Designing a minibinder for a bacterial deaminase-reductase domain

How can a small helical protein grip a patch of leucines and methionines while satisfying the polar groups around it? That is the problem at this site on a bifunctional deaminase-reductase C-terminal domain-containing protein from Bacteroidales. Its oily side chains favor burial, while its serine, glutamine and glutamates need water or polar partners.

Target sequence: MAKVQILTFQSIDGYMVEGCKEQYPSLYDERAVLYQGATFILNADSPLSMLMEDLENECNDAVYLIEALPRNESIINTMLQMRLVDEIVICTVPVLQGNGTRLFRTCIPPATCWESESTSISKNGTVRTVFRKIGPFDKNRV

Starting binder, 76 residues: SRELRRFVLSERLFNFARDFMQSGRFDSKEEEKRAFNERLDALKEEVKASGEAGLSDEEIDELFDLARRFFDRILQ

Folding the sequences together gives this model.
Amino acid sequence: MAKVQILTFQSIDGYMVEGCKEQYPSLYDERAVLYQGATFILNADSPLSMLMEDLENECNDAVYLIEALPRNESIINTMLQMRLVDEIVICTVPVLQGNGTRLFRTCIPPATCWESESTSISKNGTVRTVFRKIGPFDKNRV
Amino acid sequence: SRELRRFVLSERLFNFARDFMQSGRFDSKEEEKRAFNERLDALKEEVKASGEAGLSDEEIDELFDLARRFFDRILQ
């Protein structure tokens, strides 16, 4: 089945980290692995009607990747509101940033339940957690 | 070309579904599905009657059936 992933890099205090190449070059290695696994990279200008056609291909293993960047806020909000996001990959960088953008905390649609599918730690201390959508919010799971 | 005309209608249908989901709140999933399908059917008749899509009735039916299945999937 095709799936839609959101990829974000965030600080310990929950602000988006937009490419700390000079401080964290290994983030680009991890980013590159996820981009290499993606069939399509989506952005604010992407035509999204191909998602409708993927419903008919049960053998399709396509991975649609959207990186959580300020320029992608509108497409991320659209995809979350339409319940089209299957996985959220959160990479937490070991820094306190103090300010910045919080895309998931200000623009996220009504609550849904997610489960941690995997967690890994890189050599530079970045924590990568993959969350998979379960369904509508269920207070008994929180 | 026909491929371009099909693409244009497909994008219109995706945007229709997006706008529907962003604009409305419904008491239940069943009411939401019913309202979506009623508006989708009305749009299909409008597209066929106008002839502006430049597609056969069969091609229009196929795209609207695809949009219906897509919306049914996202409401599960």

All structures and binding effects here come from computation, with no experimental measurement behind them.

The starting binder uses its first and third helices. Its Phe14 and Phe70 cover the oily patch around the target's Met52 and Leu84, its Glu11 hydrogen-bonds to the target's Leu48 and Ser49, and its Arg69 pairs with the target's Glu56. Each trial makes swaps in the incumbent, the best design so far, and is compared with it.

1. What does Met21Tyr + Arg25Gln do to the starting design? The variant is predicted to bind worse. In the first helix, the binder's Met21 lies against the target's Met82 and Arg83, whereas tyrosine keeps only Met82. The binder's Glu11 also loses its hydrogen bond to the backbone of target Leu48. Loop position 25 has no lasting target contact either way, so suspicion falls on the tyrosine, though this pair cannot prove it.

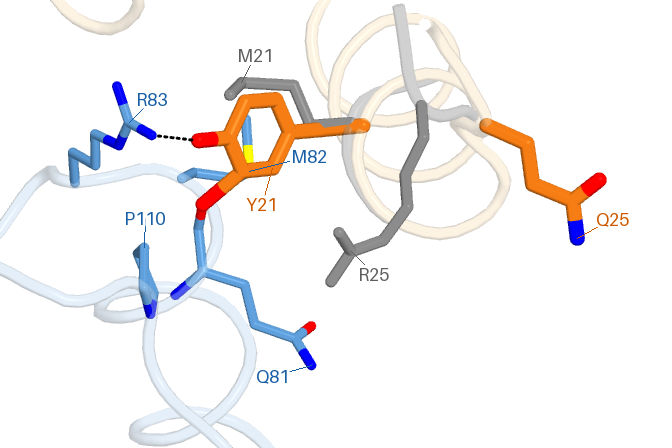
Met21Tyr + Arg25Gln near target Gln81, Met82 and Arg83, with old side chains gray, new ones orange and target residues blue. Here and below, any dashes link polar atoms that lie close in one sampled model; the text goes by what most predictions agree on, which may be fewer bonds.

2. How does Phe14Trp + Met21Tyr fare? It is predicted to bind worse. The binder's Phe14, in the first helix, nestles among the target's Leu48, Ser49, Met52, Met82 and Leu84. The larger tryptophan reaches Leu51 and Met79 but gives up Met52, and Tyr21 again misses target Arg83. Either swap could be responsible.

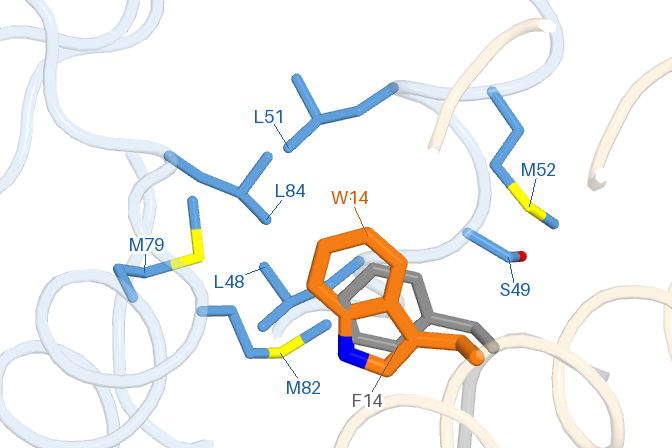
Phe14Trp among target Leu48, Ser49, Leu51, Met52, Met79, Met82 and Leu84.

3. And Phe14Trp by itself? Predicted binding is about the same, and the incumbent stays. Tryptophan keeps the phenylalanine's partners and adds target Leu51, but the binder's Glu11 loses touch with target Pro47 and the Leu48 backbone. Gains and losses may cancel, which points toward Tyr21 as the liability in trial 2.

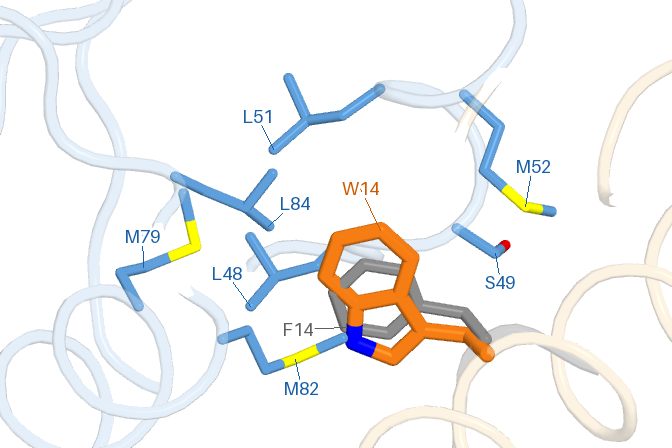
Phe14Trp with target Leu48, Ser49, Leu51, Met52, Met82 and Leu84.

4. What happens with Phe70Ile in the third helix? This design is predicted to bind worse. The binder's phenylalanine spans the target's Leu51, Met52, Leu55 and Leu84, while isoleucine meets only Met52 and Glu56. Both side chains are hydrophobic, so the patch probably needs the ring's reach and flat face.

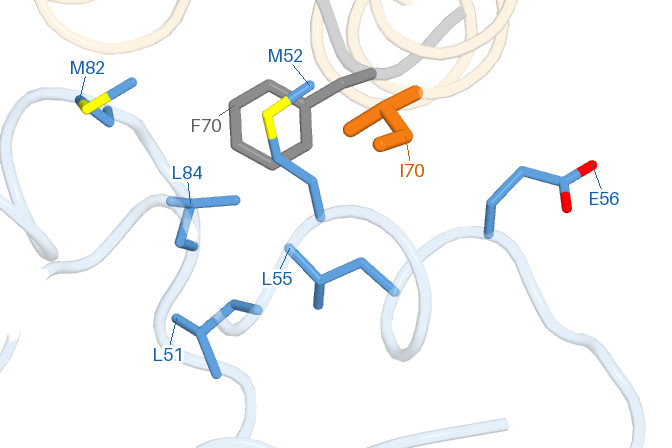
Phe70Ile beside target Leu51, Met52, Leu55, Glu56 and Leu84.

5. What about Leu75Lys, also in the third helix? It is predicted to bind better and becomes the incumbent. The binder's leucine only grazes target Arg83, and lysine puts a like charge near that arginine, which hardly explains a gain. Elsewhere, the binder's Arg73 acquires a hydrogen bond to the backbone of target Leu55, while some packing is lost, including binder Met21 against target Arg83. That bond also appeared in trial 4, so the cause remains unclear.

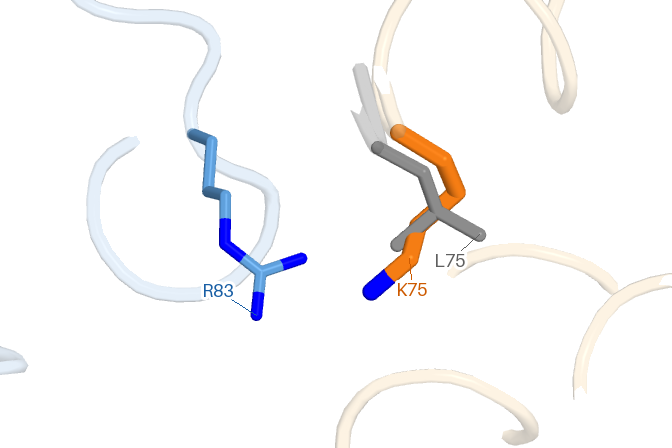
Leu75Lys next to target Arg83.

6. With Lys75 carried forward, what does Phe14Trp + Asp72Leu do? The pair is predicted to bind far worse. The binder's Trp14 keeps the same partners as phenylalanine, and position 72 makes no lasting target contact before or after. However, the binder's Arg69 loses its salt bridge to target Glu56, and its Glu11 loses the bond to the Leu48 backbone. These losses may matter, but neither swap is isolated on this incumbent.

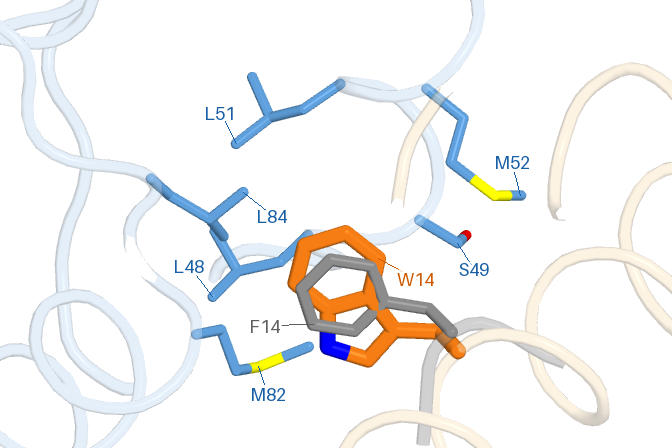
Phe14Trp surrounded by target Leu48, Ser49, Leu51, Met52, Met82 and Leu84.

7. How does Phe14Trp + Met21Tyr behave alongside Lys75? Here it is predicted to bind far worse. The binder's Trp14 adds target Leu51 and Met79, and its Tyr21 stays against Met82. New salt bridges join binder Arg6 to target Glu53 and binder Glu32 to target Arg83, yet Glu11 again lets go of target Pro47 and the Leu48 backbone. Extra contacts need not mean a better fit.

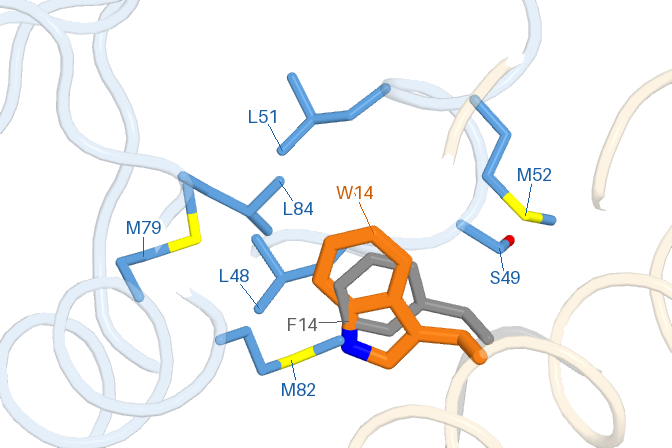
Phe14Trp with target Leu48, Ser49, Leu51, Met52, Met79, Met82 and Leu84.

8. What does Met21Tyr do alone? It too is predicted to bind far worse, so tyrosine carries a cost of its own. Old and new side chains both touch target Met82 and no contact is lost, leaving the drop unexplained. Perhaps a broad, rigid ring with a hydroxyl sits poorly here.

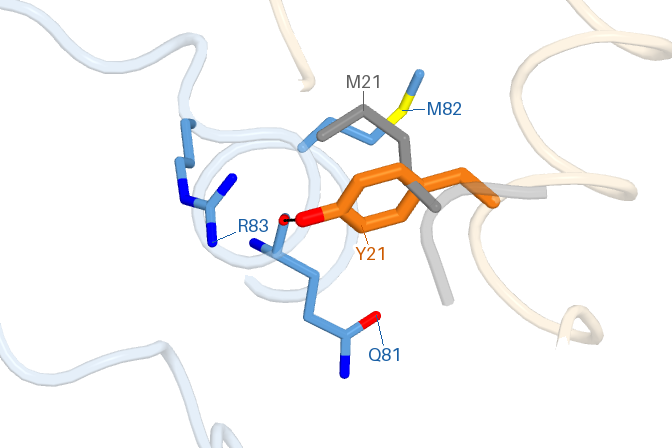
Met21Tyr facing target Gln81, Met82 and Arg83.

9. What follows from Glu11Val + Leu66Ala? The variant is predicted to bind far worse, and no reliable bound arrangement emerges. In the incumbent, Glu11 hydrogen-bonds to the target's Ser49 side chain and the Leu48 and Ser49 backbone, which valine's side chain cannot do. The binder's Leu66, in the third helix, rests against target Met52 and Glu53, and alanine has much less reach. Either loss could be decisive.

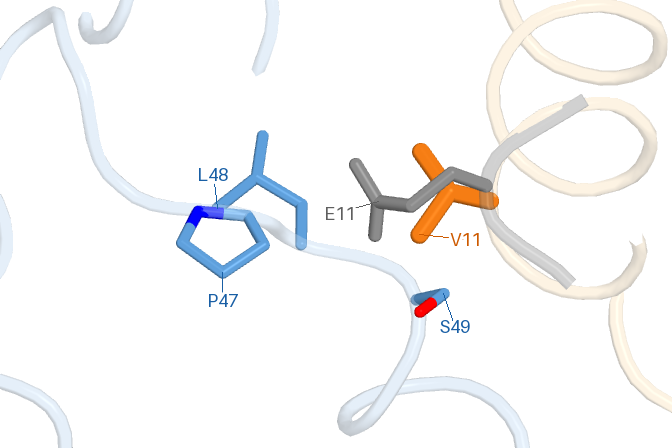
Glu11Val near target Pro47, Leu48 and Ser49, with the variant laid onto the earlier design's pose.

10. Where does Ala17Val + Met21Ile lead? This design is predicted to bind better, and both swaps join Lys75 in the new incumbent. In the first helix, Val17 only brushes target Met82, as alanine did, and Ile21 keeps methionine's contact with it. The binder's Ile74 now reaches Met82 too, and Lys75 is no longer close to target Arg83. Compact, branched side chains may let the helices close around Met82, though neither swap can claim the credit alone.

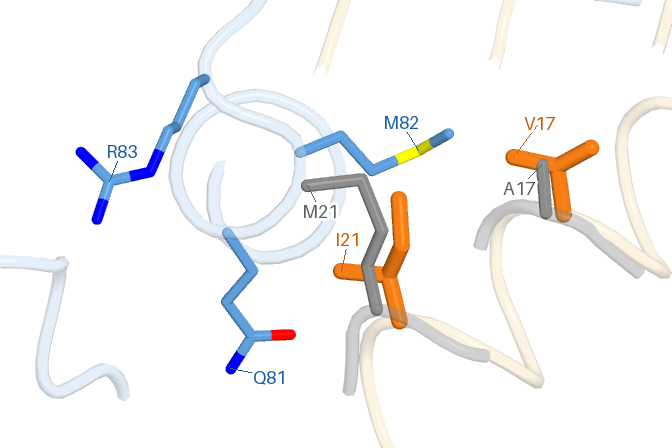
Ala17Val + Met21Ile by target Gln81, Met82 and Arg83.

11. What is the effect of Arg69Lys + Arg73Met? The pair is predicted to bind far worse, and the binder sits differently. In the incumbent's third helix, Arg69 forms a salt bridge with target Glu56, and Arg73 lies along target Leu55 and bonds to its backbone. Afterwards, Lys69 bonds to target Ser74, while Met73 meets target Leu48, Ile75 and Thr78. Lysine keeps the charge, but neither replacement has arginine's broad hydrogen-bonding head, which may help hold this edge in place.

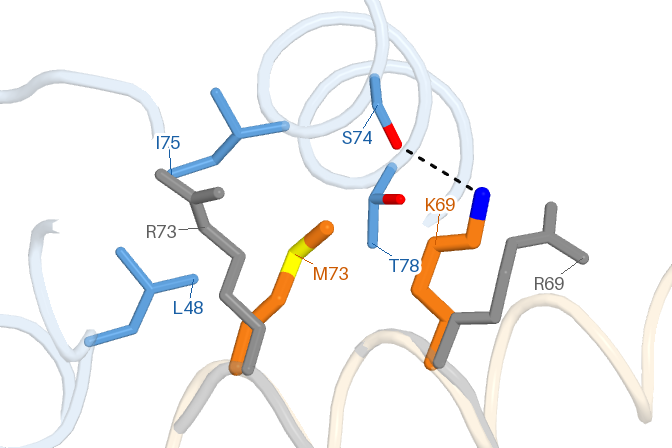
Arg69Lys + Arg73Met with target Leu48, Ser74, Ile75 and Thr78, the old binder laid onto the new pose.

12. How about Glu11Asp + Leu13Tyr in the first helix? It is predicted to bind far worse, with no dependable placement on the target. Aspartate keeps the charge of the binder's Glu11 but is a carbon shorter, perhaps too short for the bonds to target Leu48 and Ser49. Tyrosine also adds bulk where the binder's Leu13 just skims target Met52, so the blame cannot be assigned.

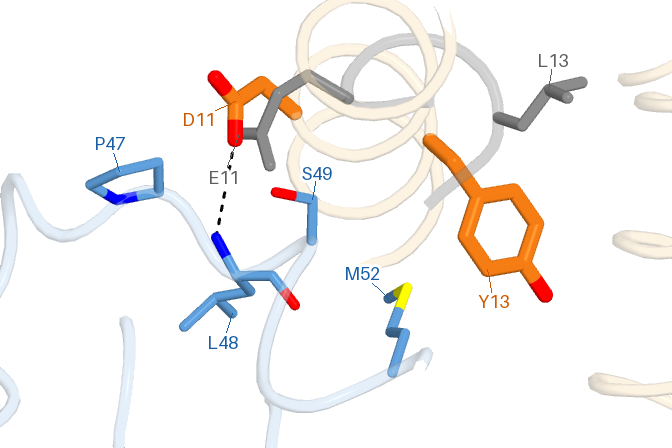
Glu11Asp + Leu13Tyr near target Pro47, Leu48, Ser49 and Met52.

13. What does Val17Met + Ile21Met give? A design predicted to bind far worse. The binder's Met17 reaches target Met52 and its Met21 still touches Met82, but its Phe70 and Ile74 both lose Met82. As in trial 10, the outcome tracks how well the third helix meets Met82, and the long, flexible methionines may disturb that fit.

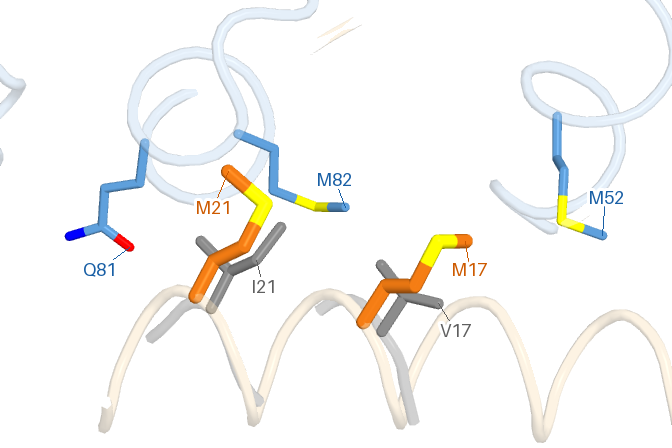
Val17Met + Ile21Met beside target Met52, Gln81 and Met82.

14. What comes of Arg18Gly + Arg69Gln? The result is predicted to bind far worse, and its position on the target is uncertain. The binder's Arg18 lies against target Thr78 and Met82; glycine removes that side chain and tends to loosen a helix. Neutral Gln69 cannot form the salt bridge to target Glu56. Both changes could contribute.

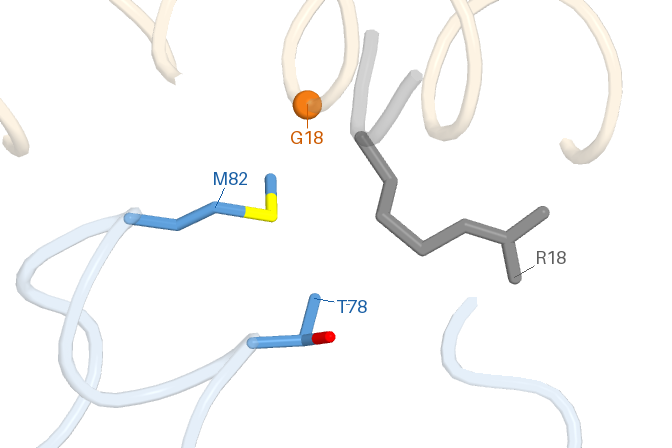
Arg18Gly near target Thr78 and Met82.

15. What happens with Phe14Ile? This single swap is predicted to bind far worse. Isoleucine keeps the target's Leu48 and Met52 but misses Ser49, Met82 and Leu84. The binder's Ile21 also loses Met82, and its Ile74 loses Leu84. Since tryptophan alone was tolerated earlier, this hollow seems to need a large aromatic side chain.

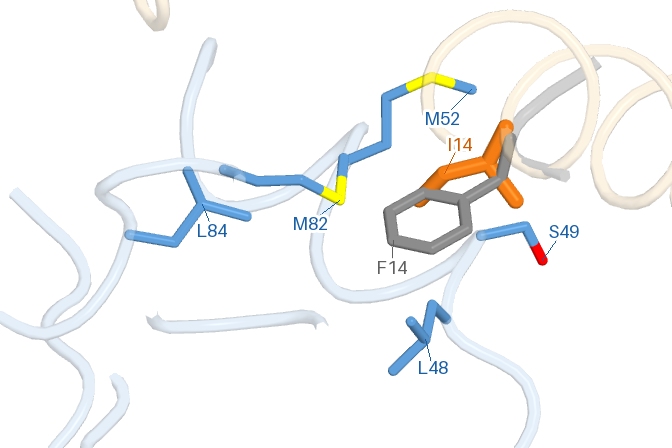
Phe14Ile among target Leu48, Ser49, Met52, Met82 and Leu84.

16. What does Phe7Ala + Gln22Leu do toward the ends of the first helix? The pair is predicted to bind far worse. The binder's Phe7 covers target Pro47, whereas alanine only grazes Ser49. Leucine touches target Gln81 but cannot keep Gln22's hydrogen bond to it. The salt bridge from binder Arg69 to target Glu56 also goes, and the swaps' separate costs are unknown.

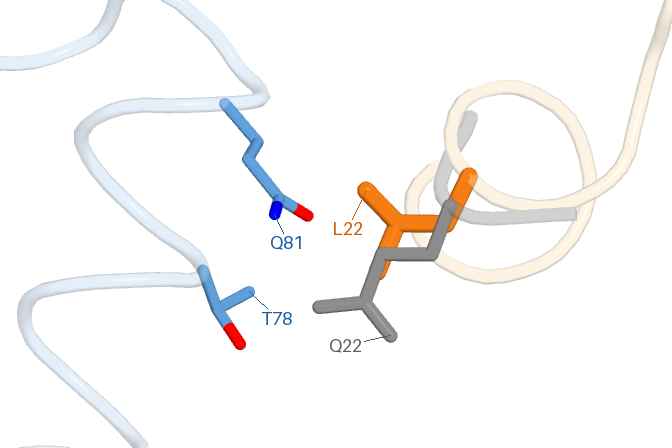
Gln22Leu near target Thr78 and Gln81.

The best design is the incumbent from trial 10, carrying Ala17Val + Met21Ile + Leu75Lys. It is predicted to bind far better than the start, with a confidently modelled interface.

Final binder: SRELRRFVLSERLFNFVRDFIQSGRFDSKEEEKRAFNERLDALKEEVKASGEAGLSDEEIDELFDLARRFFDRIKQ

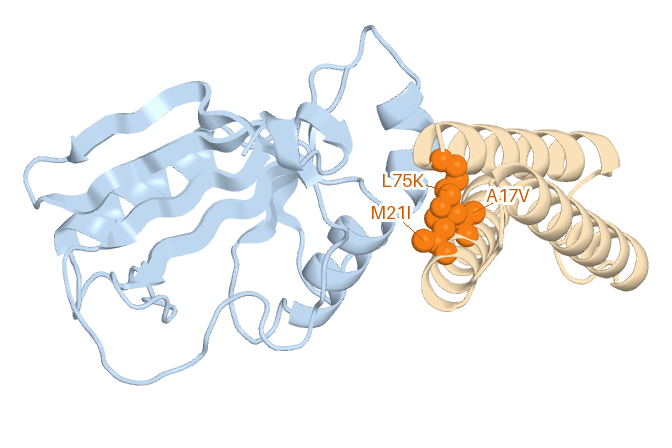
The final complex, with the target pale blue, the binder pale orange and side chains that differ from the start as orange spheres.

What does this target want from a binder? The predictions favor aromatic rings at binder positions 14 and 70, covering the target's Met52, Met82 and Leu84. Phenylalanine serves at both, isoleucine at neither, and tryptophan at 14 brings no gain. Around target Met82, they favor the compact pair Val17 and Ile21, supported by Ile74. Lysine is preferred to leucine at 75, for unclear reasons.

At the rim, they favor keeping the binder's Glu11 for the target's Leu48 and Ser49, Gln22 for Gln81, Arg69 for Glu56 and Arg73 for the Leu55 backbone, along with packing from binder Phe7, Arg18 and Leu66. These residues were changed only in pairs, so their individual importance is less certain. The changes to avoid are tyrosine at 21, methionines at both 17 and 21, smaller side chains in place of the central rings, and swaps that strip the rim of its hydrogen bonds and salt bridge.